Student: The target is a DUF2513 domain-containing protein from Burkholderiaceae: MKFEWDVARGILQAIEDSPQSRRDFDFSSLVIDAEVLHYHLELMSQRGLIETLRHSGLNMPYPQHSVISMRLDGHELLEVMRNDTMWGNIKATVKEKGLGLTLDAIKAAGAWLIHRAFTMHGGS

The starting nanobody, numbered sequentially along its chain, is: QVQLQESGGGLVQAGGSLRLSCVASGRTIDNDVMVWFRQAPGKERKFVAAILFSITQYAESVKGRFTISRDNAKNTVHLQMNSLKPEDTAVYYCHSRDIVTEESYWGKGTQVTVSS

Co-folded model of the target and the binder:
């Protein structure tokens, strides 16, 4: 099963859009299989983007996660991923530089694009 | 045709407050770096504050006194200026730049005068 940053982005957006910060997050708008959802929640939790309660047992084919909250690293990441145009630019930048689309590459491309945007102040 | 229209300038006593607005027409500013510059008489145009999405930057001389914000629904950026000083006297210009196309636009400016 492949980790997809477009799915992770959708998960972070759904958590942010929730009227409550710690319960009953609705991911149905993502239109993804429950196993794919919980695969992403597992890995995102391991990376410190979100906080979850992990449920597993002998009769469960895969671990399931209840989302508690987005962690600070998740908020910072979503700052660069939230906007469709910015996210498209990050993916293009990472590809242009011959990099894999990894968390570190996304953060670096995001920081670079933000820095570039602010250092190109008008004046002439 | 793209236009930026500044408003909210005027004459104010030192220690007072003003709120500048910049309304864009002809394009949305959602994906723009929105910047306030100012130009005092006989001086070069200087950076004041910038905003991209929710991320802000400020010139050191205005940190803690000025706040940049945006209202994408109204296609508007604001500069709240508090604790104004005579050295804040300038024409304030709104500037936009698209982060993808790098097309940029300038407003015509609004005068701010801070008297002692």
């Amino acid at each position: 099963m492949k980790f997809e940053w477009d799915v992770a982005r959708g998960i972070l957006q759904a958590i942010e859009d929730s009227p409550q910060s710690r319960r009953d997050f609705d991911f149905s708008s993502l239109v993804i299989d429950a196993e794919v959802l919980h695969y992403h929640l597992e890995l995102m939790s391991q990376r410190g983007l979100i906080e979850t309660l992990r449920h597993s047992g002998l009769n469960m084919p895969y671990p399931q996660h209840s989302v508690i909250s987005m962690r600070l690293d998740g908020h910072e990441l979503l700052e660069v991923m939230r906007n469709d145009t910015m996210w498209g630019n990050i993916k293009a930048t990472v590809k242009e530089k011959g990099l894999g689309l990894t968390l570190d590459a996304i953060k670096a491309a995001g920081a670079w694009l933000i820095h570039r945007a602010f250092t190109m102040h008008g004046g002439s | 045709q793209v236009q930026l229209q500044e408003s909210g300038g005027g004459l104010v006593q030192a220690g007072g407050s003003l709120r500048l607005s910049c309304v864009a027409s002809g394009r949305t500013i959602d994906n723009d770096v929105m910047v306030w510059f100012r130009q005092a008489p006989g001086k070069e145009r200087k950076f004041v504050a910038a905003i991209l999405f929710s991320i802000t930057q400020y010139a050191e001389s205005v940190k803690g006194r000025f706040t940049i914000s945006r209202d994408n629904a109204k296609n508007t950026v604001h500069l709240q200026m508090n604790s104004l000083k005579p050295e804040d006297t300038a024409v304030y210009y709104c500037h936009s730049r698209d982060i993808v196309t790098e097309e940029s636009y300038w407003g015509k400016g609004t005068q701010v005068t801070v008297s002692s």

Tutor: Every structure and effect on binding here is computed rather than measured.

Student: Do Ser54→Thr and Arg97→Phe in the nanobody bring about stronger binding?

Tutor: No, predicted binding weakens. In the parent sequence, CDR2's Ser54 hydrogen-bonds to the target's Glu79, while CDR3's Arg97 bonds to the backbone of target Ala117 and lies against Met120. Phenylalanine cannot make that bond, but the variant has no reliable placement, and either substitution could be responsible.

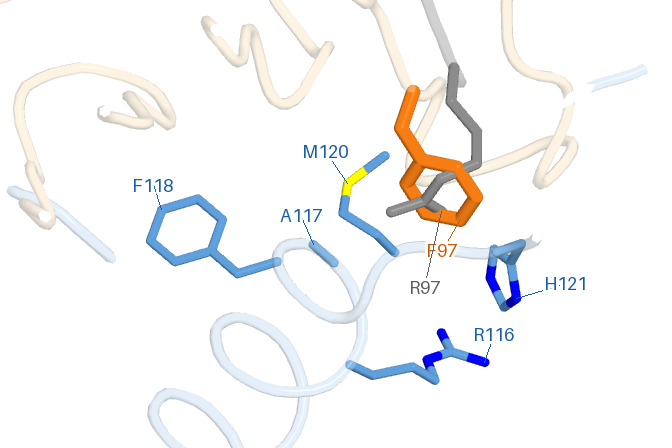
Arg97→Phe near target Arg116, Ala117, Phe118 and Met120, with the old side chain gray, the new one orange and target residues blue. Dashes in these pictures mark polar contacts in a single prediction; only those that persist from model to model count as bonds in the text.

Student: How would binding shift if the binder took on Val33→Leu and Thr56→Ile?

Tutor: It would likely weaken, and the docking becomes uncertain. Val33 in CDR1 rests on the target's Ala117 and Phe118, whereas Thr56 in CDR2 has no lasting contact. The longer leucine may crowd that spot, though isoleucine could also disturb its loop.

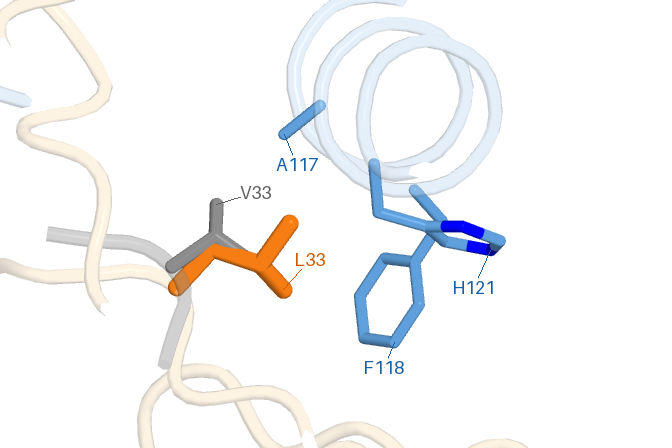
Val33→Leu beside target Ala117, Phe118 and His121.

Student: Would Asn31→Val with Leu52→Arg leave it binding any differently?

Tutor: Yes, more weakly by prediction, with no settled arrangement. CDR1's Asn31 hydrogen-bonds to the target's Asn83 and Thr85, which valine's side chain cannot do. CDR2's Leu52 touches target Phe118, so arginine puts a charge into a hydrophobic contact. Both are plausible costs.

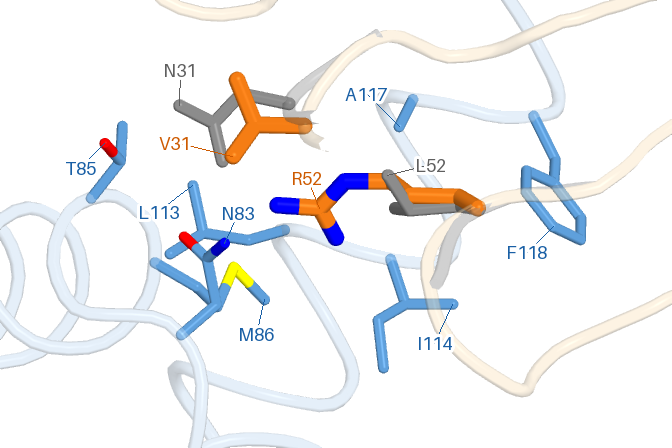
Leu52→Arg and Asn31→Val, laid onto the parent's pose, near target Asn83, Thr85 and Phe118.

Student: Does Gln57→Phe with Arg97→Met improve on the parent sequence?

Tutor: No, modelled binding is weaker. Gln57 in CDR2 leans on the target's Phe118. A second ring there might seem suitable, but no dependable complex emerges to show it. Meanwhile methionine keeps much of arginine's length while giving up its bond to the target backbone.

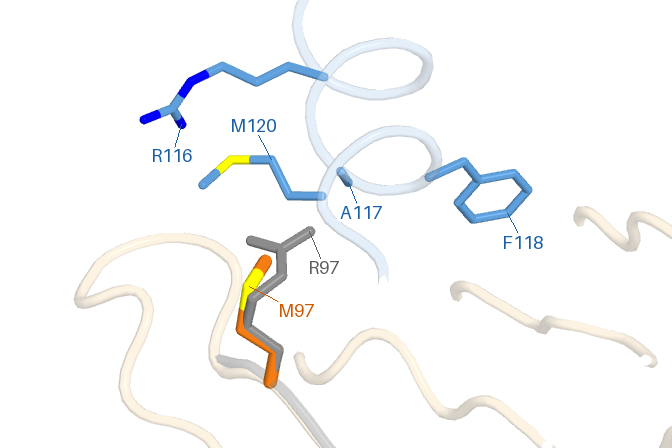
Arg97→Met, overlaid on the parent's pose, by target Arg116, Ala117 and Met120.

Student: What would Gln57→Trp and Ile99→His do?

Tutor: They would probably weaken binding, leaving the binder's position unclear. Tryptophan brings a bulky ring to where glutamine met target Phe118, and histidine replaces a hydrophobic CDR3 contact with target Thr85. An aromatic at 57 has now featured in two setbacks, though never alone.

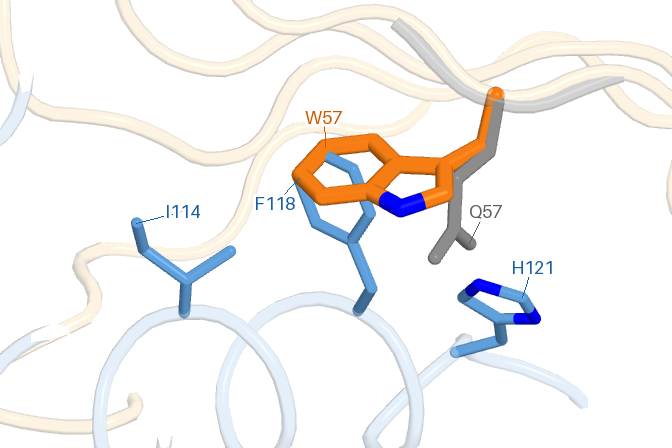
Gln57→Trp, superimposed on the parent's pose, near target Ile114, Phe118 and His121.

Student: Would Asn31→Gln and Arg97→Asn make any difference?

Tutor: Yes, binding is expected to be weaker. Glutamine extends the amide that bonded to target Asn83 and Thr85, while asparagine has much less reach than the arginine that met target Ala117. Both can still form hydrogen bonds, but without a trustworthy complex we cannot tell whether they do.

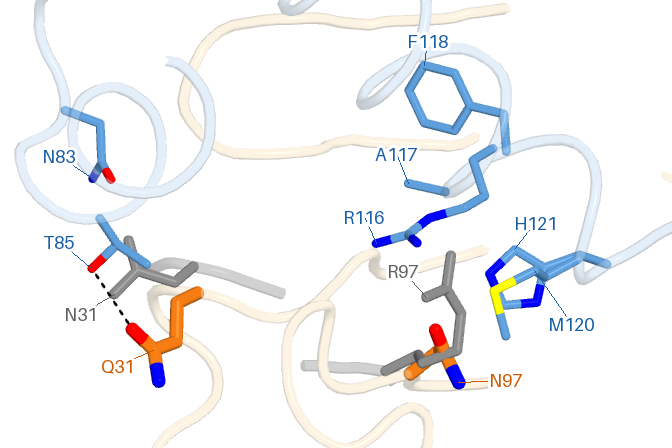
Arg97→Asn and Asn31→Gln with target Asn83, Thr85, Ala117 and Met120.

Student: In the next step, do Asn31→Leu and Ser54→Asn strengthen binding?

Tutor: No, it is predicted to weaken, and the docking is unresolved. Leucine is about asparagine's size but cannot hydrogen-bond to target Asn83 or Thr85. Asparagine at 54 stays polar, yet may not meet target Glu79 as the short serine did.

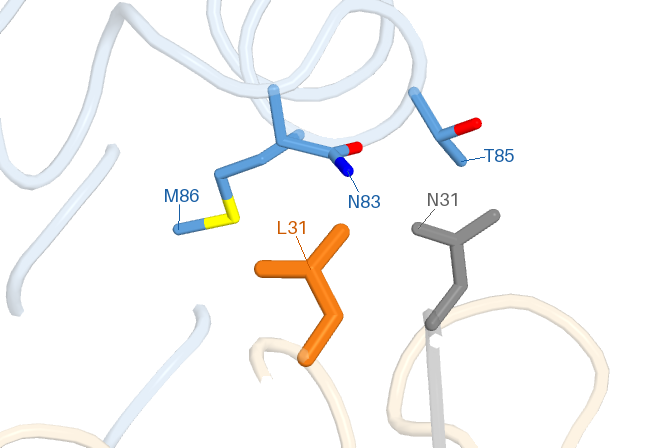
Asn31→Leu next to target Asn83, Thr85 and Met86.

Student: How would binding respond to Leu52→Lys and Val100→Trp?

Tutor: It would likely weaken. Lysine again brings a charge to the contact with target Phe118, and tryptophan greatly enlarges a CDR3 residue that sat against target Thr85. Burying a charge and crowding are both possible explanations, but no convincing structure separates them.

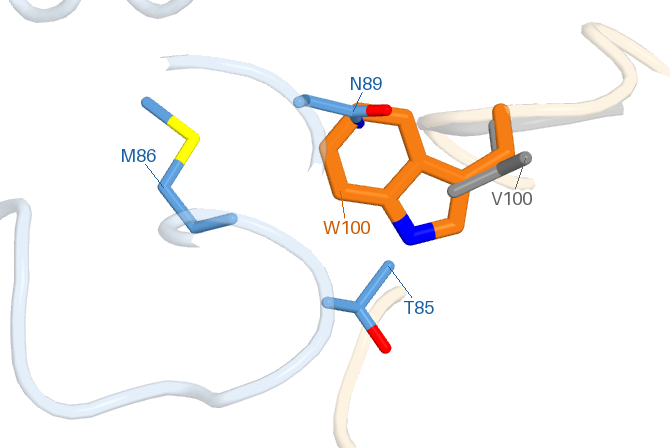
Val100→Trp, placed on the parent's pose, near target Thr85, Met86 and Asn89.

Student: Would Asn31→Ser with Glu102→Ser bind any differently?

Tutor: Yes, more weakly in the prediction, with no firm placement. CDR3's Glu102 forms a salt bridge with the target's Arg116 and touches Met120. Serine cannot supply that charge, and at 31 it may be too short to reach both target Asn83 and Thr85.

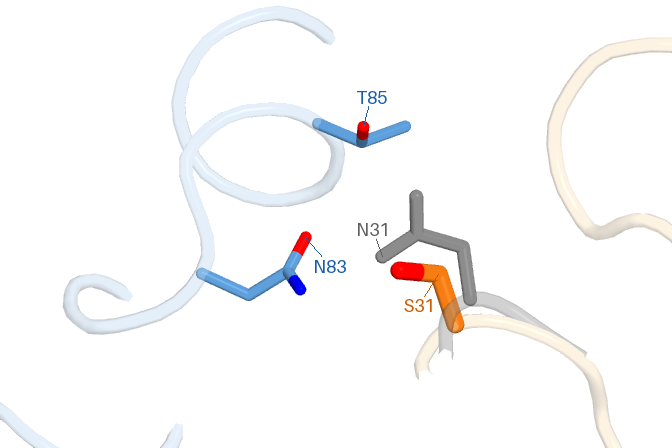
Asn31→Ser beside target Asn83 and Thr85.

Student: Do Val33→Ser and Gln57→Arg bring about stronger binding?

Tutor: Yes, stronger binding is predicted, and this becomes the parent sequence. Ser33 keeps valine's contacts with target Ala117 and Phe118 and adds a hydrogen bond to the Ala117 backbone. Arg57 still touches Phe118 and gains a salt bridge with target Glu79. Each apparently adds a polar link without sacrificing packing, so neither gets sole credit.

The binder also shifts. Its Val35 reaches target Phe118, its framework Phe37 moves from target His121 to Met120, and its Asn31 lets go of target Asn83.

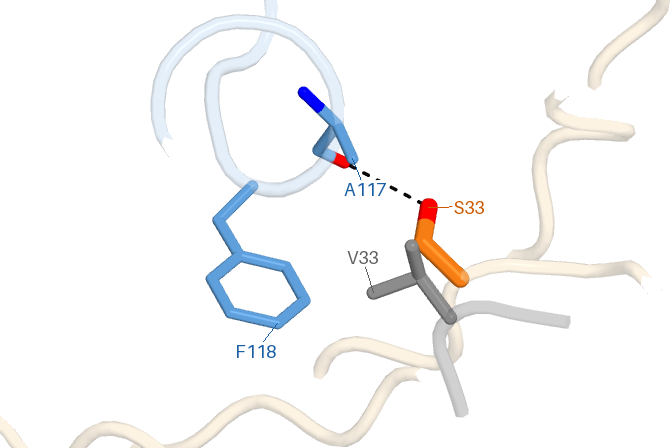
Val33→Ser against target Ala117 and Phe118.

Student: How would binding shift with Asn31→Gln and Arg97→Ser?

Tutor: It would probably not shift, so the parent sequence stays. Gln31 preserves the hydrogen bond to target Thr85. Arg97, which now bonds to the backbone of target Arg116 and Thr119, gives way to a serine that only touches Met120. The binder's Trp106 loses Met120 while its Glu102 gains it. Those backbone bonds therefore seem dispensable here, or else compensated.

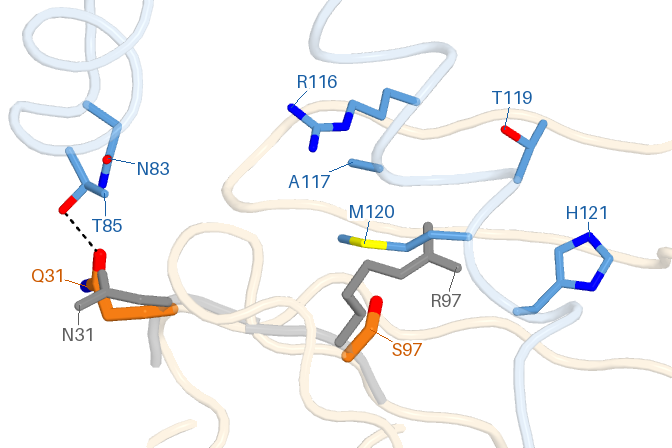
Arg97→Ser and Asn31→Gln with target Thr85, Arg116, Thr119 and Met120.

Student: Would Asp32→Asn and Arg97→Lys change anything?

Tutor: Yes, the binder is predicted to bind more strongly, and both carry forward. Lys97 keeps the bond to target Arg116's backbone, drops the one to Thr119 and nestles against Ala117, while the binder's Ile99 regains target Thr85. The slimmer lysine may fit better at this helix end, where backbone carbonyls welcome a positive charge. CDR1's residue 32 has no stable contact before or after, but removing its charge could matter indirectly.

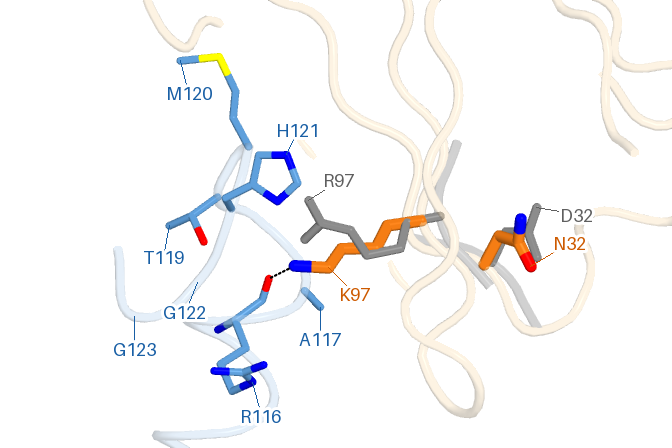
Arg97→Lys and Asp32→Asn with target Arg116, Ala117 and Thr119.

Student: Does restoring two starting residues, through Ser33→Val and Lys97→Arg, strengthen binding?

Tutor: No, predicted binding weakens sharply. Val33 loses serine's bond to the target's Ala117 backbone, and Arg97 loses lysine's bond to the Arg116 backbone, lying on Met120 and His121 instead. The binder shifts, breaking its Arg57 salt bridge with target Glu79. Since arginine at 97 made backbone bonds alongside Ser33 earlier, I infer that serine helps hold the favored arrangement.

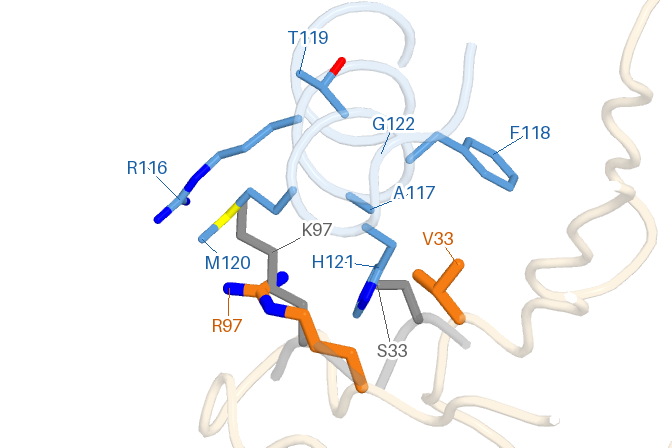
Lys97→Arg and Ser33→Val near target Arg116, Ala117, Phe118 and His121.

Student: How would the binder fare with Val35→Asn and Phe53→Pro?

Tutor: Its binding would likely weaken a great deal, with no credible docking left. Asparagine puts a polar group where CDR1's Val35 met target Phe118. Proline removes the CDR2 ring that covered target Asn83 and Met86, and it constrains the loop. Either loss of packing could be costly.

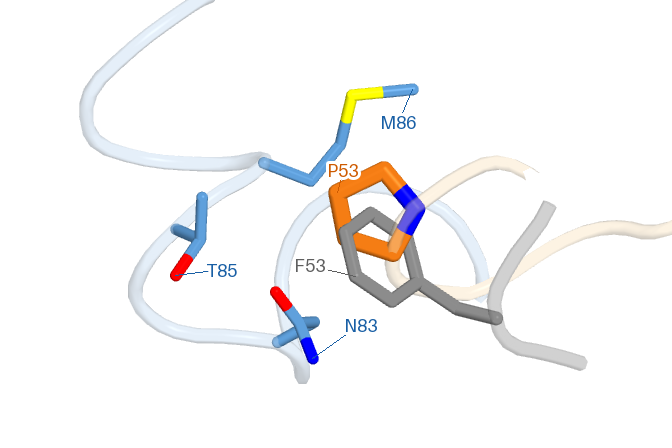
Phe53→Pro by target Asn83, Thr85 and Met86.

Student: Would Phe53→Leu with Ile99→Phe bind differently from the parent sequence?

Tutor: Yes, far more weakly, as modelled. Leu53 keeps target Asn83 but loses Met86. Phe99 spreads from target Thr85 to Met86, Asn89 and Leu113, and the binder's Arg57 loses its salt bridge. The added contacts bring no net gain, perhaps because a ring at 99 cannot replace the one at 53.

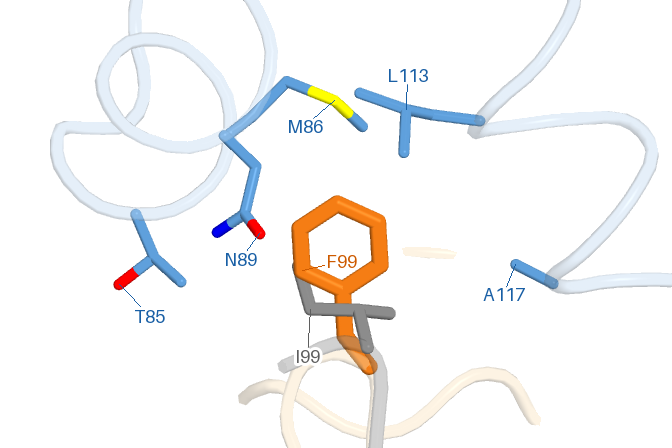
Ile99→Phe among target Thr85, Met86, Asn89 and Leu113.

Student: Do Lys97→Tyr and Ile99→Tyr bring about stronger binding?

Tutor: No, computed binding is much weaker. Tyr97 touches target Ala117 and Met120 but makes no bond to the Arg116 backbone, and Tyr99 leaves target Thr85 for Ala117. The binder's Val35 loses Phe118, and its Phe37 and Trp106 lose Met120, despite new contacts with target His121. Serine at 97 was tolerated without a backbone bond, so the bulk of the two rings is a likelier cause.

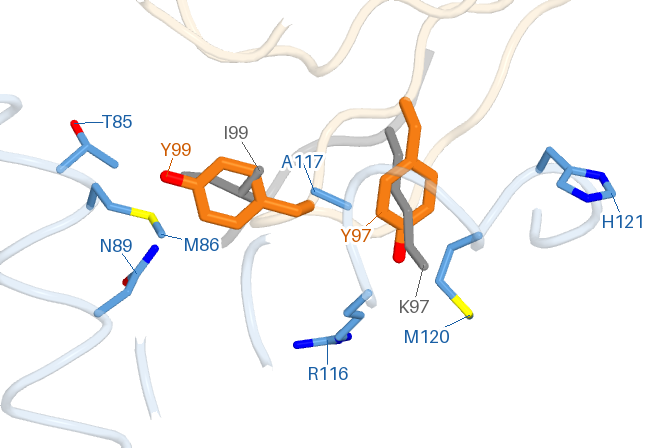
Lys97→Tyr and Ile99→Tyr near target Thr85, Arg116, Ala117 and Met120.

Student: How would binding shift with Thr28→Ser and Val100→Thr?

Tutor: It would probably strengthen, and both substitutions are kept. Val100 only grazed target Thr85 and Asn89, whereas the similarly shaped threonine hydrogen-bonds to Asn89. The backbone of the binder's Ile99 gains a bond to target Arg116, although its Thr85 contact and the Arg57 salt bridge disappear. CDR1's residue 28 has no consistent contact either way, so Thr100 is the more plausible contributor, though it is not isolated.

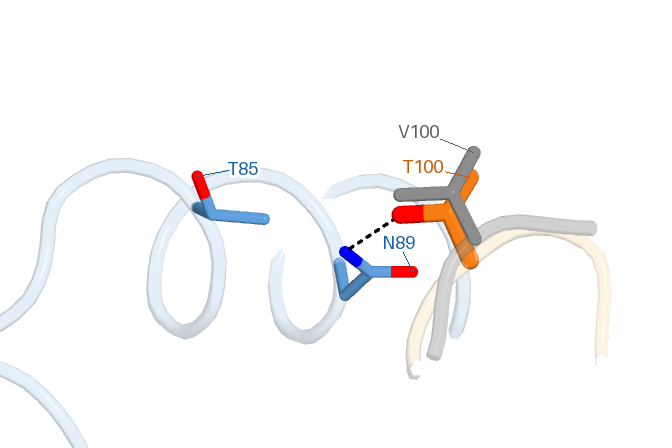
Val100→Thr beside target Thr85 and Asn89.

Student: Which design is best overall?

Tutor: That last one, carrying Thr28→Ser, Asp32→Asn, Val33→Ser, Gln57→Arg, Arg97→Lys and Val100→Thr. It is predicted to bind far better than the start, with moderate confidence in the interface. Its sequence is: QVQLQESGGGLVQAGGSLRLSCVASGRSIDNNSMVWFRQAPGKERKFVAAILFSITRYAESVKGRFTISRDNAKNTVHLQMNSLKPEDTAVYYCHSKDITTEESYWGKGTQVTVSS

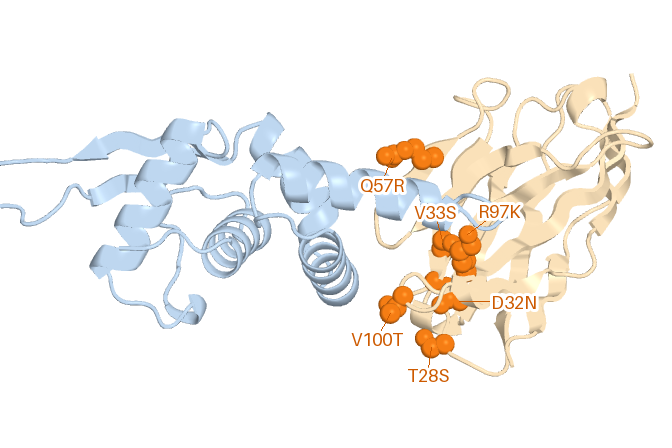
The final complex, with the target pale blue, the binder pale orange and side chains that differ from the start as orange spheres.

Student: What does this target want from a binder?

Tutor: The predictions favor hydrophobic cover for two target residues. Phe118 is surrounded by the binder's Val35, Ala50, Leu52, Ile55 and Arg57, and Met120 by framework Phe37, Arg45 and Trp106. The binder's Phe53 adds a ring over target Asn83 and Met86.

Around that packing, they favor well-placed polar groups. A small hydroxyl at binder position 33 meets the target's Ala117 backbone, and Lys97 meets the backbone of Arg116 and, in the final model, Thr119. The binder's Asn31, Ser54 and Thr100 bond to target Thr85, Arg82 and Asn89 respectively, and its Glu102 pairs with Arg116. Arg57's salt bridge seems optional, since the best design lacks it.

They disfavor aromatic rings at binder positions 57, 97, 99 and 100, hydrophobic side chains at 31 and 33, a positive charge at 52, and losing Phe53 or Glu102. Every step pairs two substitutions, so each of these preferences is an inference.